Nanobody swaps against a putative pterin-4-alpha-carbinolamine dehydratase

The target is a putative bacterial pterin-4-alpha-carbinolamine dehydratase, and the sequence shown may be one domain of it.

Target sequence: MEKMKELDNNWIFEENSLKRNFMFEDFNEAFDFMQKIAIEAEKINHHPSWSNTYNKLEIILTTHDTGGISELDFKLAKKIDSIFINK

Starting nanobody, numbered sequentially from its first residue: QVQLQESGGGLVQAGGSLRLSCAASGTIGSIDISGWYRQAPGKEREFVAAIRSNGNILYADSVKGRFTISRDNAKNTVYLQMNSLKPEDTAVYYCAVFVDTEDGNDLDDYWGQGTQVTVSS

Predicted starting complex, target first:
């Protein structure tokens, strides 16, 4: 079984941010995913900007203090990918 | 276990160019992201540019059109071509690489010691 190696190709660089859209079966799956991300975000004290509509979730990662993407944004994106793969 | 060595910094007049290099050595795993950051005296370190293993590139707005990031995978080296340099580009430039952890659940970050770029007016 191959481990996840690279940041998912669905993360795009846009407007000094990493952005990724997710679609789930229903609201409960989307919200469960968000709850798992929130746990990781609190551990590193770094939080996404995100928008959820029913089964759709847009996640935007950036660090305003640096004017762009910091190491925390890359690390959180990797955590999000890992959570998504293991859902 | 990854060591990064920056080179190519120096003193240049405004409007000039410099090319920074960052060579990675040691026990190098899968490098997912390579990037450049800079820090001027009394300021926080700021993002300059990054390149992903898939070839996607992002530039900070302040350097778009002037700086070009590139990578030579065979040499494990990332470059930053800096053109049309301005005094406000004066900073210590750090390269960083982000390597997938063994379990695939995280990224380990490695940083160089920095190289000074000074742009005189």
């Amino acid at each position: 079984m191959e481990k996840m190696k690279e940041l998912d190709n669905n993360w795009i660089f846009e407007e000094n941010s990493l952005k990724r859209n997710f679609m789930f079966e229903d609201f409960n799956e989307a919200f469960d995913f968000m709850q798992k991300i929130a746990i990781e975000a609190e551990k590193i004290n770094h939080h996404p900007s995100w928008s959820n509509t029913y089964n759709k979730l847009e996640i935007i990662l950036t660090t305003h203090d640096t004017g762009g993407i910091s190491e925390l944004d890359f690390k959180l994106a990797k955590k999000i990918d890992s959570i998504f793969i293991n859902k | 276990q990854v060591q990064l060595q920056e080179s190519g910094g120096g003193l240049v007049q405004a409007g000039g160019s410099l090319r920074l290099s960052c060579a990675a050595s040691g026990t190098i795993g899968s490098i997912d992201i390579s990037g450049w950051y800079r820090q001027a005296p009394g300021k926080e370190r700021e993002f300059v540019a990054a390149i992903r293993s898939n070839g996607n590139i992002l530039y900070a707005d302040s350097v778009k059109g002037r700086f070009t990031i590139s990578r030579d995978n065979a040499k494990n080296t990332v470059y930053l071509q800096m053109n049309s340099l301005k005094p406000e580009d004066t900073a210590v430039y750090y390269c960083a690489v982000f390597v997938d952890t063994e379990d695939g659940n995280d990224l380990d970050d490695y940083w160089g010691q920095g190289t000074q770029v000074t742009v005189s007016s």

Every structure here is a computed model, and every binding outcome is a score read from such models, not a laboratory measurement.

Could the double mutant L58E with L107G give the binder a tighter hold on the target?

Result: No, the predicted hold is far looser, and the starting nanobody stays the working design. L58, in CDR2, rests against target residues F13, N16 and I69, while L107, in CDR3, sits against target F74, K75 and K78. In the mutant the binder settles in a different pose: E58 only grazes target M1, K3, M4 and F13, and G107 keeps no steady contact. A charged side chain is probably a poor match for greasy F13, and glycine has no side chain to replace leucine's. The two swaps come together, so neither can be blamed alone.

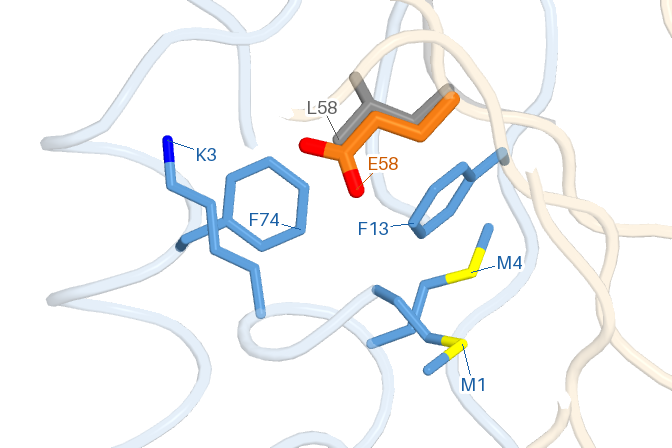
Close-up of L58E with target residues M1, K3, M4, F13 and F74, the old binder laid onto the new pose; the old side chain is gray, the new one orange and the target's residues blue. Dashes in these pictures mark polar contacts in a single prediction; the discussion ignores those that don't recur across predictions.

How does L107E, on its own, alter the way the binder recognises the target?

Result: Recognition worsens badly, by prediction, and the swap is dropped. L107 in CDR3 touches target F74, K75 and K78. With glutamate there, the modelled pose changes and residue 107 has no lasting contact. The two lysines might seem to invite an acid, but the loss suggests that the greasy contact with F74 matters more here than an added negative charge.

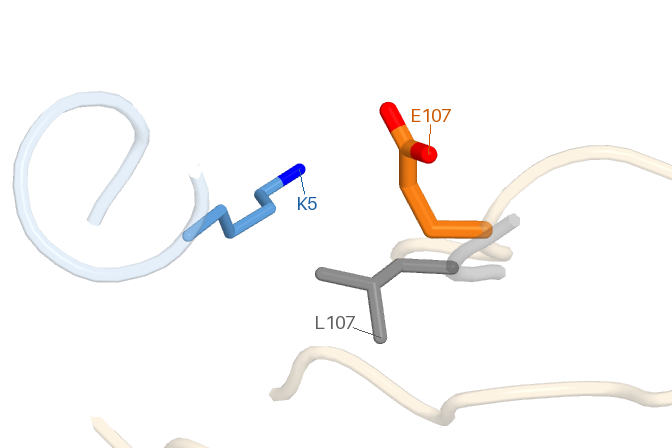
Close-up of L107E with target residue K5, the old binder laid onto the new pose.

D109W: good idea or bad idea for binding?

Result: A bad idea; predicted binding drops sharply, and D109 stays. This CDR3 aspartate lies against target K75 and forms a salt bridge with it. The mutant gives no pose that can be trusted, so its new contacts cannot be read. The likely reason for the loss is that tryptophan brings bulk and no charge, leaving K75 without its acidic partner.

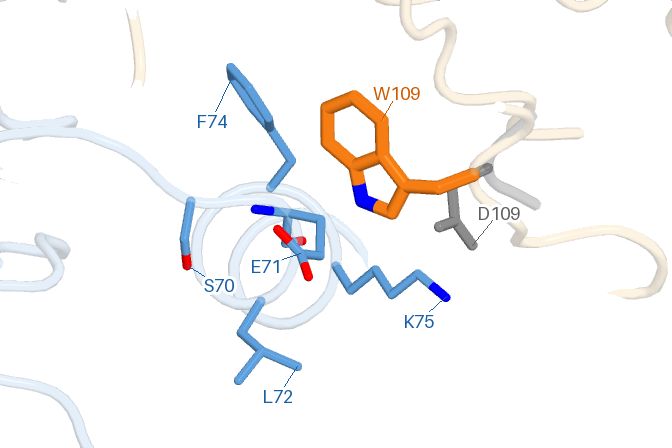
Close-up of D109W with target residues S70, E71, L72, F74 and K75, the variant laid onto the earlier design's pose.

Could I33M give the binder a tighter hold on the target?

Result: No, a much looser hold is predicted, and the working design keeps I33. This CDR1 isoleucine nestles against target F74. Methionine is also greasy, yet the model no longer places the binder reliably. The contacts don't say why; perhaps the longer, more flexible side chain fits this spot less well.

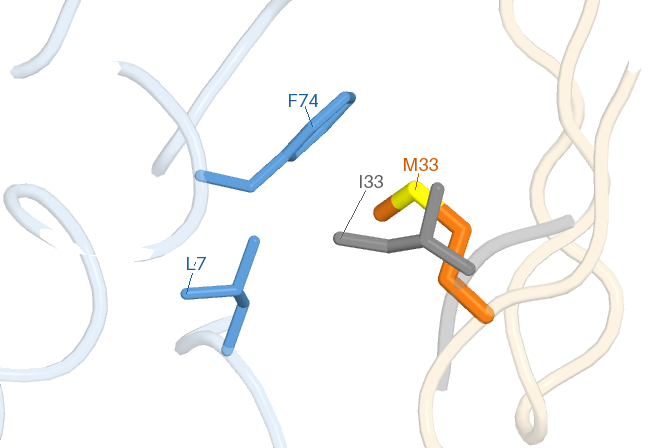
Close-up of I33M with target residues L7 and F74.

How does N56L alter the way the binder recognises the target?

Result: Recognition is predicted to worsen by a wide margin, so N56 is retained. In CDR2, N56 leans on target F13. Leucine, though greasier, finds no steady partner. Changes appear elsewhere too: binder F47 loses its backbone pairing with target T66 and its contact with target G68, and binder D32 is no longer close to target E6, a neighbour of like charge. These losses fit the poorer result, but they don't show how leucine causes them. One possibility is that position 56 favours a polar side chain.

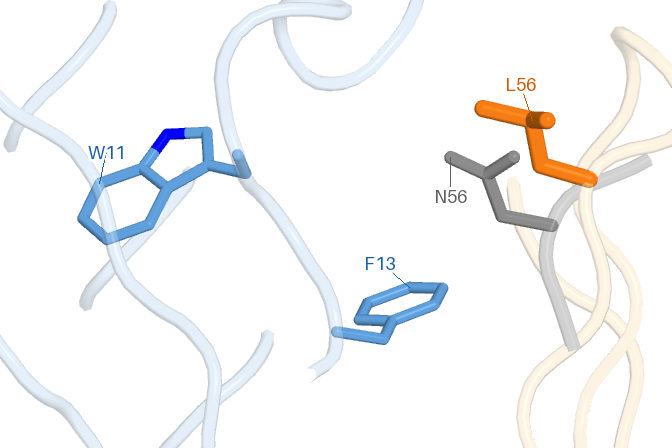
Close-up of N56L with target residues W11 and F13.

Y59D together with D106T: good idea or bad idea for binding?

Result: A good idea; predicted affinity rises, and both swaps are carried into the working design. Residue 59, in CDR2, makes only a glancing contact with target N16 before and after. The clearer change is in CDR3, where D106 has a salt bridge with target K79. T106 gives that up, stays against K79 and hydrogen-bonds to the backbone of target K75. Threonine can do this because it is small and polar. Around it, binder I33 gains contact with target L7 and binder F47 with target T66, while D32 loses contact with L7 and N105 with target S82. Binder D109 also comes close to target E71, a like charge. The gain belongs to the pair, since neither swap is tried alone.

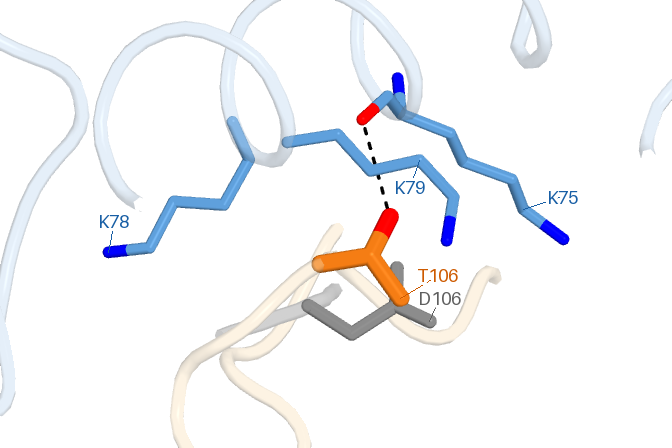
Close-up of D106T with target residues K75, K78 and K79.

Could D32I with L107S give the binder a tighter hold on the target?

Result: No, the hold is predicted to be far looser, and neither swap is kept. D32, in CDR1, hydrogen-bonds to the backbone of target L7 and lies against target E6, despite their like charges. L107 touches target F74 and K78. The mutant has no dependable pose, so the fate of these contacts is unknown. Isoleucine cannot make D32's side-chain hydrogen bond, and serine is smaller and more polar than leucine; either could plausibly hurt, and the pair doesn't separate them.

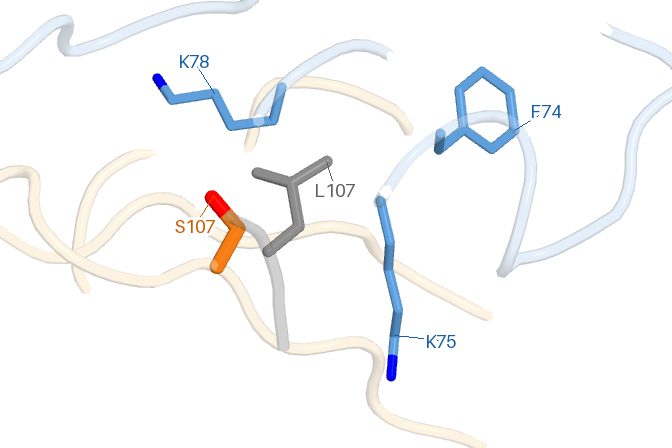
Close-up of L107S with target residues F74, K75 and K78, the variant laid onto the earlier design's pose.

How does D109E alter the way the binder recognises the target?

Result: Recognition becomes much worse in the prediction, and aspartate remains. In the working design, D109 has its salt bridge with target K75 and also touches target E71. Glutamate keeps the negative charge but is one carbon longer, and the model loses confidence in the pose. Charge alone therefore seems insufficient; the inference is that this tight spot, shared with the like-charged E71, suits the shorter acid.

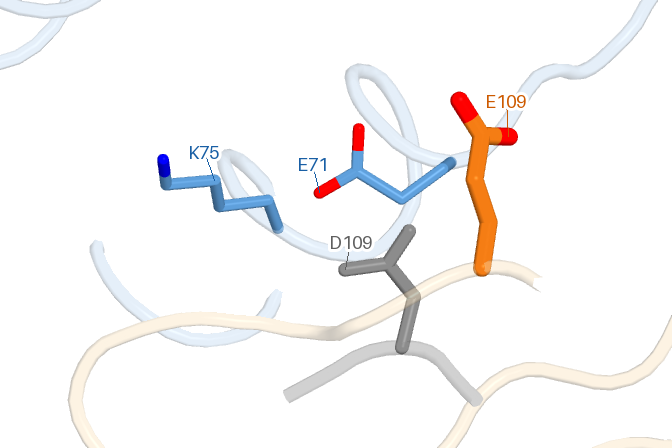
Close-up of D109E with target residues E71 and K75.

E102W: good idea or bad idea for binding?

Result: A bad idea; binding is predicted to fall steeply, and E102 stays. In CDR3, this residue's backbone hydrogen-bonds to target K3. W102 has no steady contact with the target. Other parts of the interface shift as well: binder D32 picks up a salt bridge with target K78 and binder F47 reaches target F74, but F47 loses its backbone pairing with T66 and its contacts with T66 and G68. A likely reading is that the bulky tryptophan disturbs the fit, and that the new contacts don't make up for the old ones.

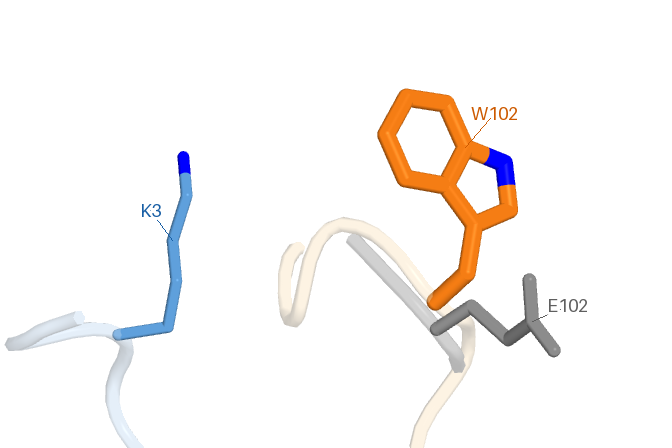
Close-up of E102W with target residue K3.

Could L107N give the binder a tighter hold on the target?

Result: No, a far looser hold is predicted, and L107 is kept. The leucine's contacts with target F74 and K78 vanish, N107 finds nothing steady in their place, and the whole pose changes. Asparagine is close to leucine in size but polar, so the result suggests that position 107 needs greasiness and not just bulk.

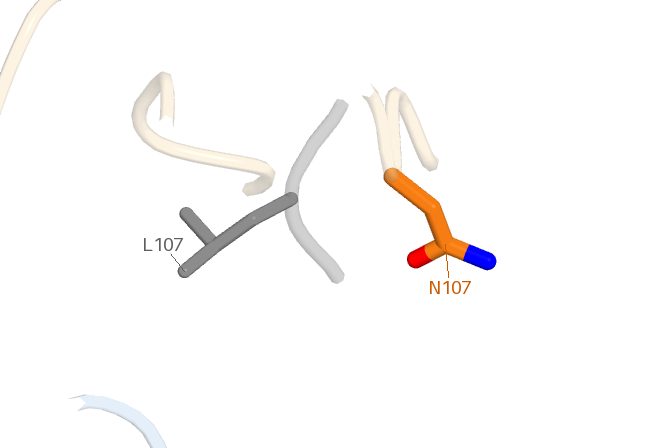
Close-up of L107N, the old binder laid onto the new pose, with no target residue close enough to be drawn.

How does the double mutant S53V with N56Q alter the way the binder recognises the target?

Result: Recognition improves, by prediction, and both swaps join the working design. Both lie in CDR2. S53 hydrogen-bonds to target E6; V53 gives up that bond and rests against E6 instead. N56 touches target F13, while Q56 makes only slight contact with target W11, I12 and F13. Several contacts disappear elsewhere: binder I33 with L7, F47 with T66, and R52 with F13. The listed contacts thus don't explain the gain. It can be noted only that glutamine, like asparagine, is polar, and that the credit is shared by the two swaps.

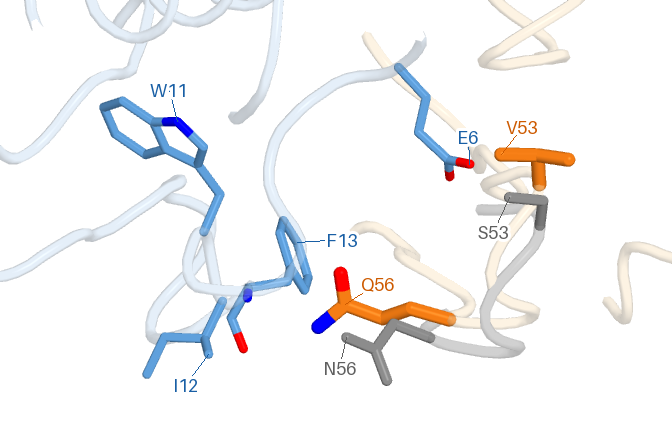
Close-up of N56Q and S53V with target residues E6, W11, I12 and F13.

N54Y with F98Y: good idea or bad idea for binding?

Result: A bad idea; predicted binding drops heavily, and both original residues stay. N54, in CDR2, hydrogen-bonds to target N9, and F98, in CDR3, lies against target E71 and F74. The mutant's pose is too uncertain to read. Tyrosine is much larger than asparagine, and at position 98 it adds a polar hydroxyl to an otherwise similar ring. Either change might be the costly one.

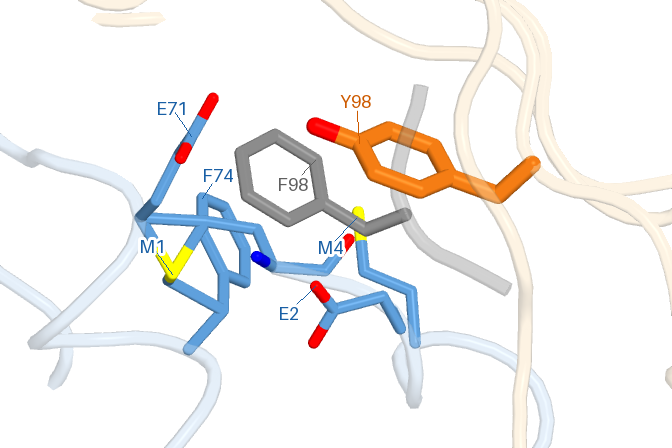
Close-up of F98Y with target residues M1, E2, M4, E71 and F74.

Could D100H with T106Q give the binder a tighter hold on the target?

Result: No, the predicted hold is much looser, so the working design keeps D100 and T106. Both are CDR3 positions. D100 forms a salt bridge with target K78, and T106 sits against target K79. No reliable pose emerges for the mutant. Histidine lacks aspartate's negative charge and so cannot replace the salt bridge to a lysine, which is a reasonable suspect, though T106Q may contribute.

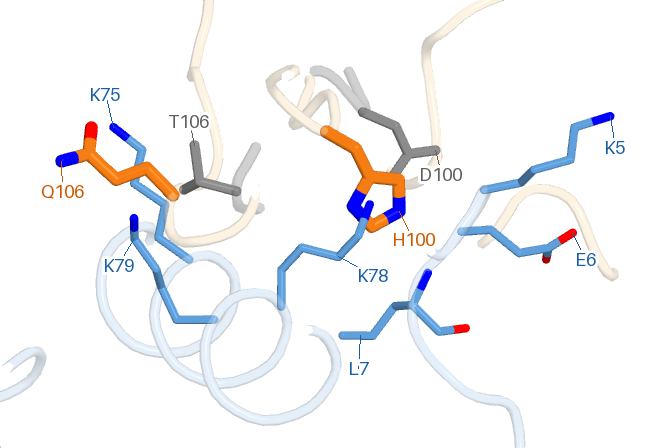
Close-up of D100H and T106Q with target residues K5, E6, L7, K75, K78 and K79, the variant laid onto the earlier design's pose.

How does L58T alter the way the binder recognises the target?

Result: Recognition is predicted to worsen greatly, and L58 holds its place. In the working design this CDR2 leucine touches two target phenylalanines, F13 and F74. With threonine, the model cannot settle on a pose. Threonine is smaller and more polar, so it probably covers the two aromatic rings less well.

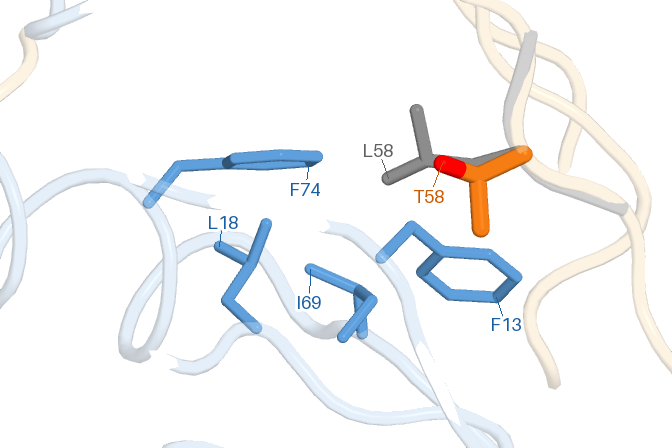
Close-up of L58T with target residues F13, L18, I69 and F74, the variant laid onto the earlier design's pose.

L58M: good idea or bad idea for binding?

Result: A good idea; affinity is predicted to rise, and M58 enters the working design. The swap is made alone, so the gain is its own. M58 meets the same two target residues as L58 did, F13 and F74. The contact list therefore doesn't show where the advantage lies. Methionine is greasy, like leucine, but longer and more flexible, which may let it fit better between the two rings.

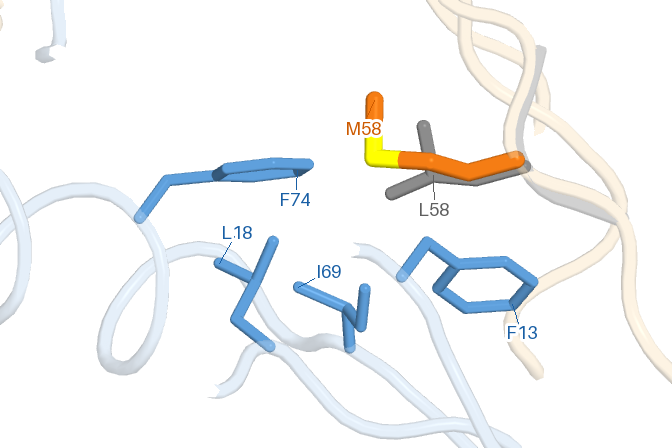
Close-up of L58M with target residues F13, L18, I69 and F74.

Could I33L give the binder a tighter hold on the target?

Result: No, the hold is predicted to be far looser, and I33 stays. L33 still rests against target F74, as I33 does. Elsewhere, binder T106 gains a hydrogen bond to the backbone of target K75, while binder R52 loses one to the backbone of target W11. Such small changes hardly account for so large a drop. Leucine has the same size and greasiness as isoleucine, so the shape of the side chain may be what matters.

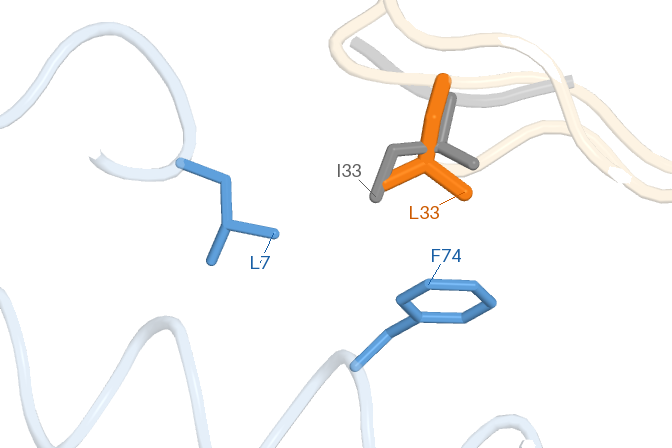
Close-up of I33L with target residues L7 and F74.

The best design overall is the L58M mutant, which carries five swaps from the start: S53V, N56Q, L58M, Y59D and D106T. It is predicted to bind far better than the starting nanobody, with a confidently modelled interface.

Final nanobody: QVQLQESGGGLVQAGGSLRLSCAASGTIGSIDISGWYRQAPGKEREFVAAIRVNGQIMDADSVKGRFTISRDNAKNTVYLQMNSLKPEDTAVYYCAVFVDTEDGNTLDDYWGQGTQVTVSS

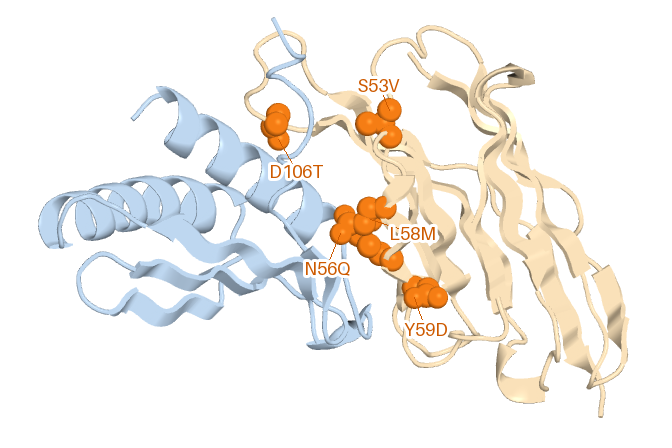
The whole final complex, with the target pale blue, the binder pale orange and the side chains that differ from the start shown as orange spheres.

What does this target want from a binder? The predictions favor greasy side chains facing its F13 and F74. Position 107 calls for leucine: glutamate and asparagine each fail alone, and glycine and serine fail in pairs. Position 58 also wants a greasy residue, with methionine ahead of leucine and threonine far behind. Position 33 favors isoleucine in particular, as even leucine and methionine do badly. F98 is best left alone, though its only test is alongside N54Y.

The target's lysines call for well-placed acids. D109 faces K75, and neither a longer acid nor tryptophan replaces it. D100 faces K78, and losing its charge probably hurts, though that test is also a pair. Yet not every salt bridge is essential: D106 gives up its bond to K79 in a pair that improves the prediction.

Around target E6 to W11, the final model relies on D32, R52, V53 and N54. R52, which hydrogen-bonds to the backbones of L7, D8 and W11, is never swapped, so its importance is inferred from contacts alone. Position 56 accepts glutamine in a favorable pair but not leucine alone. What to avoid, on these predictions, is polar or charged residues at 58 and 107, bulky tryptophan at 102 and 109, and the assumption that a chemically similar residue will fit equally well.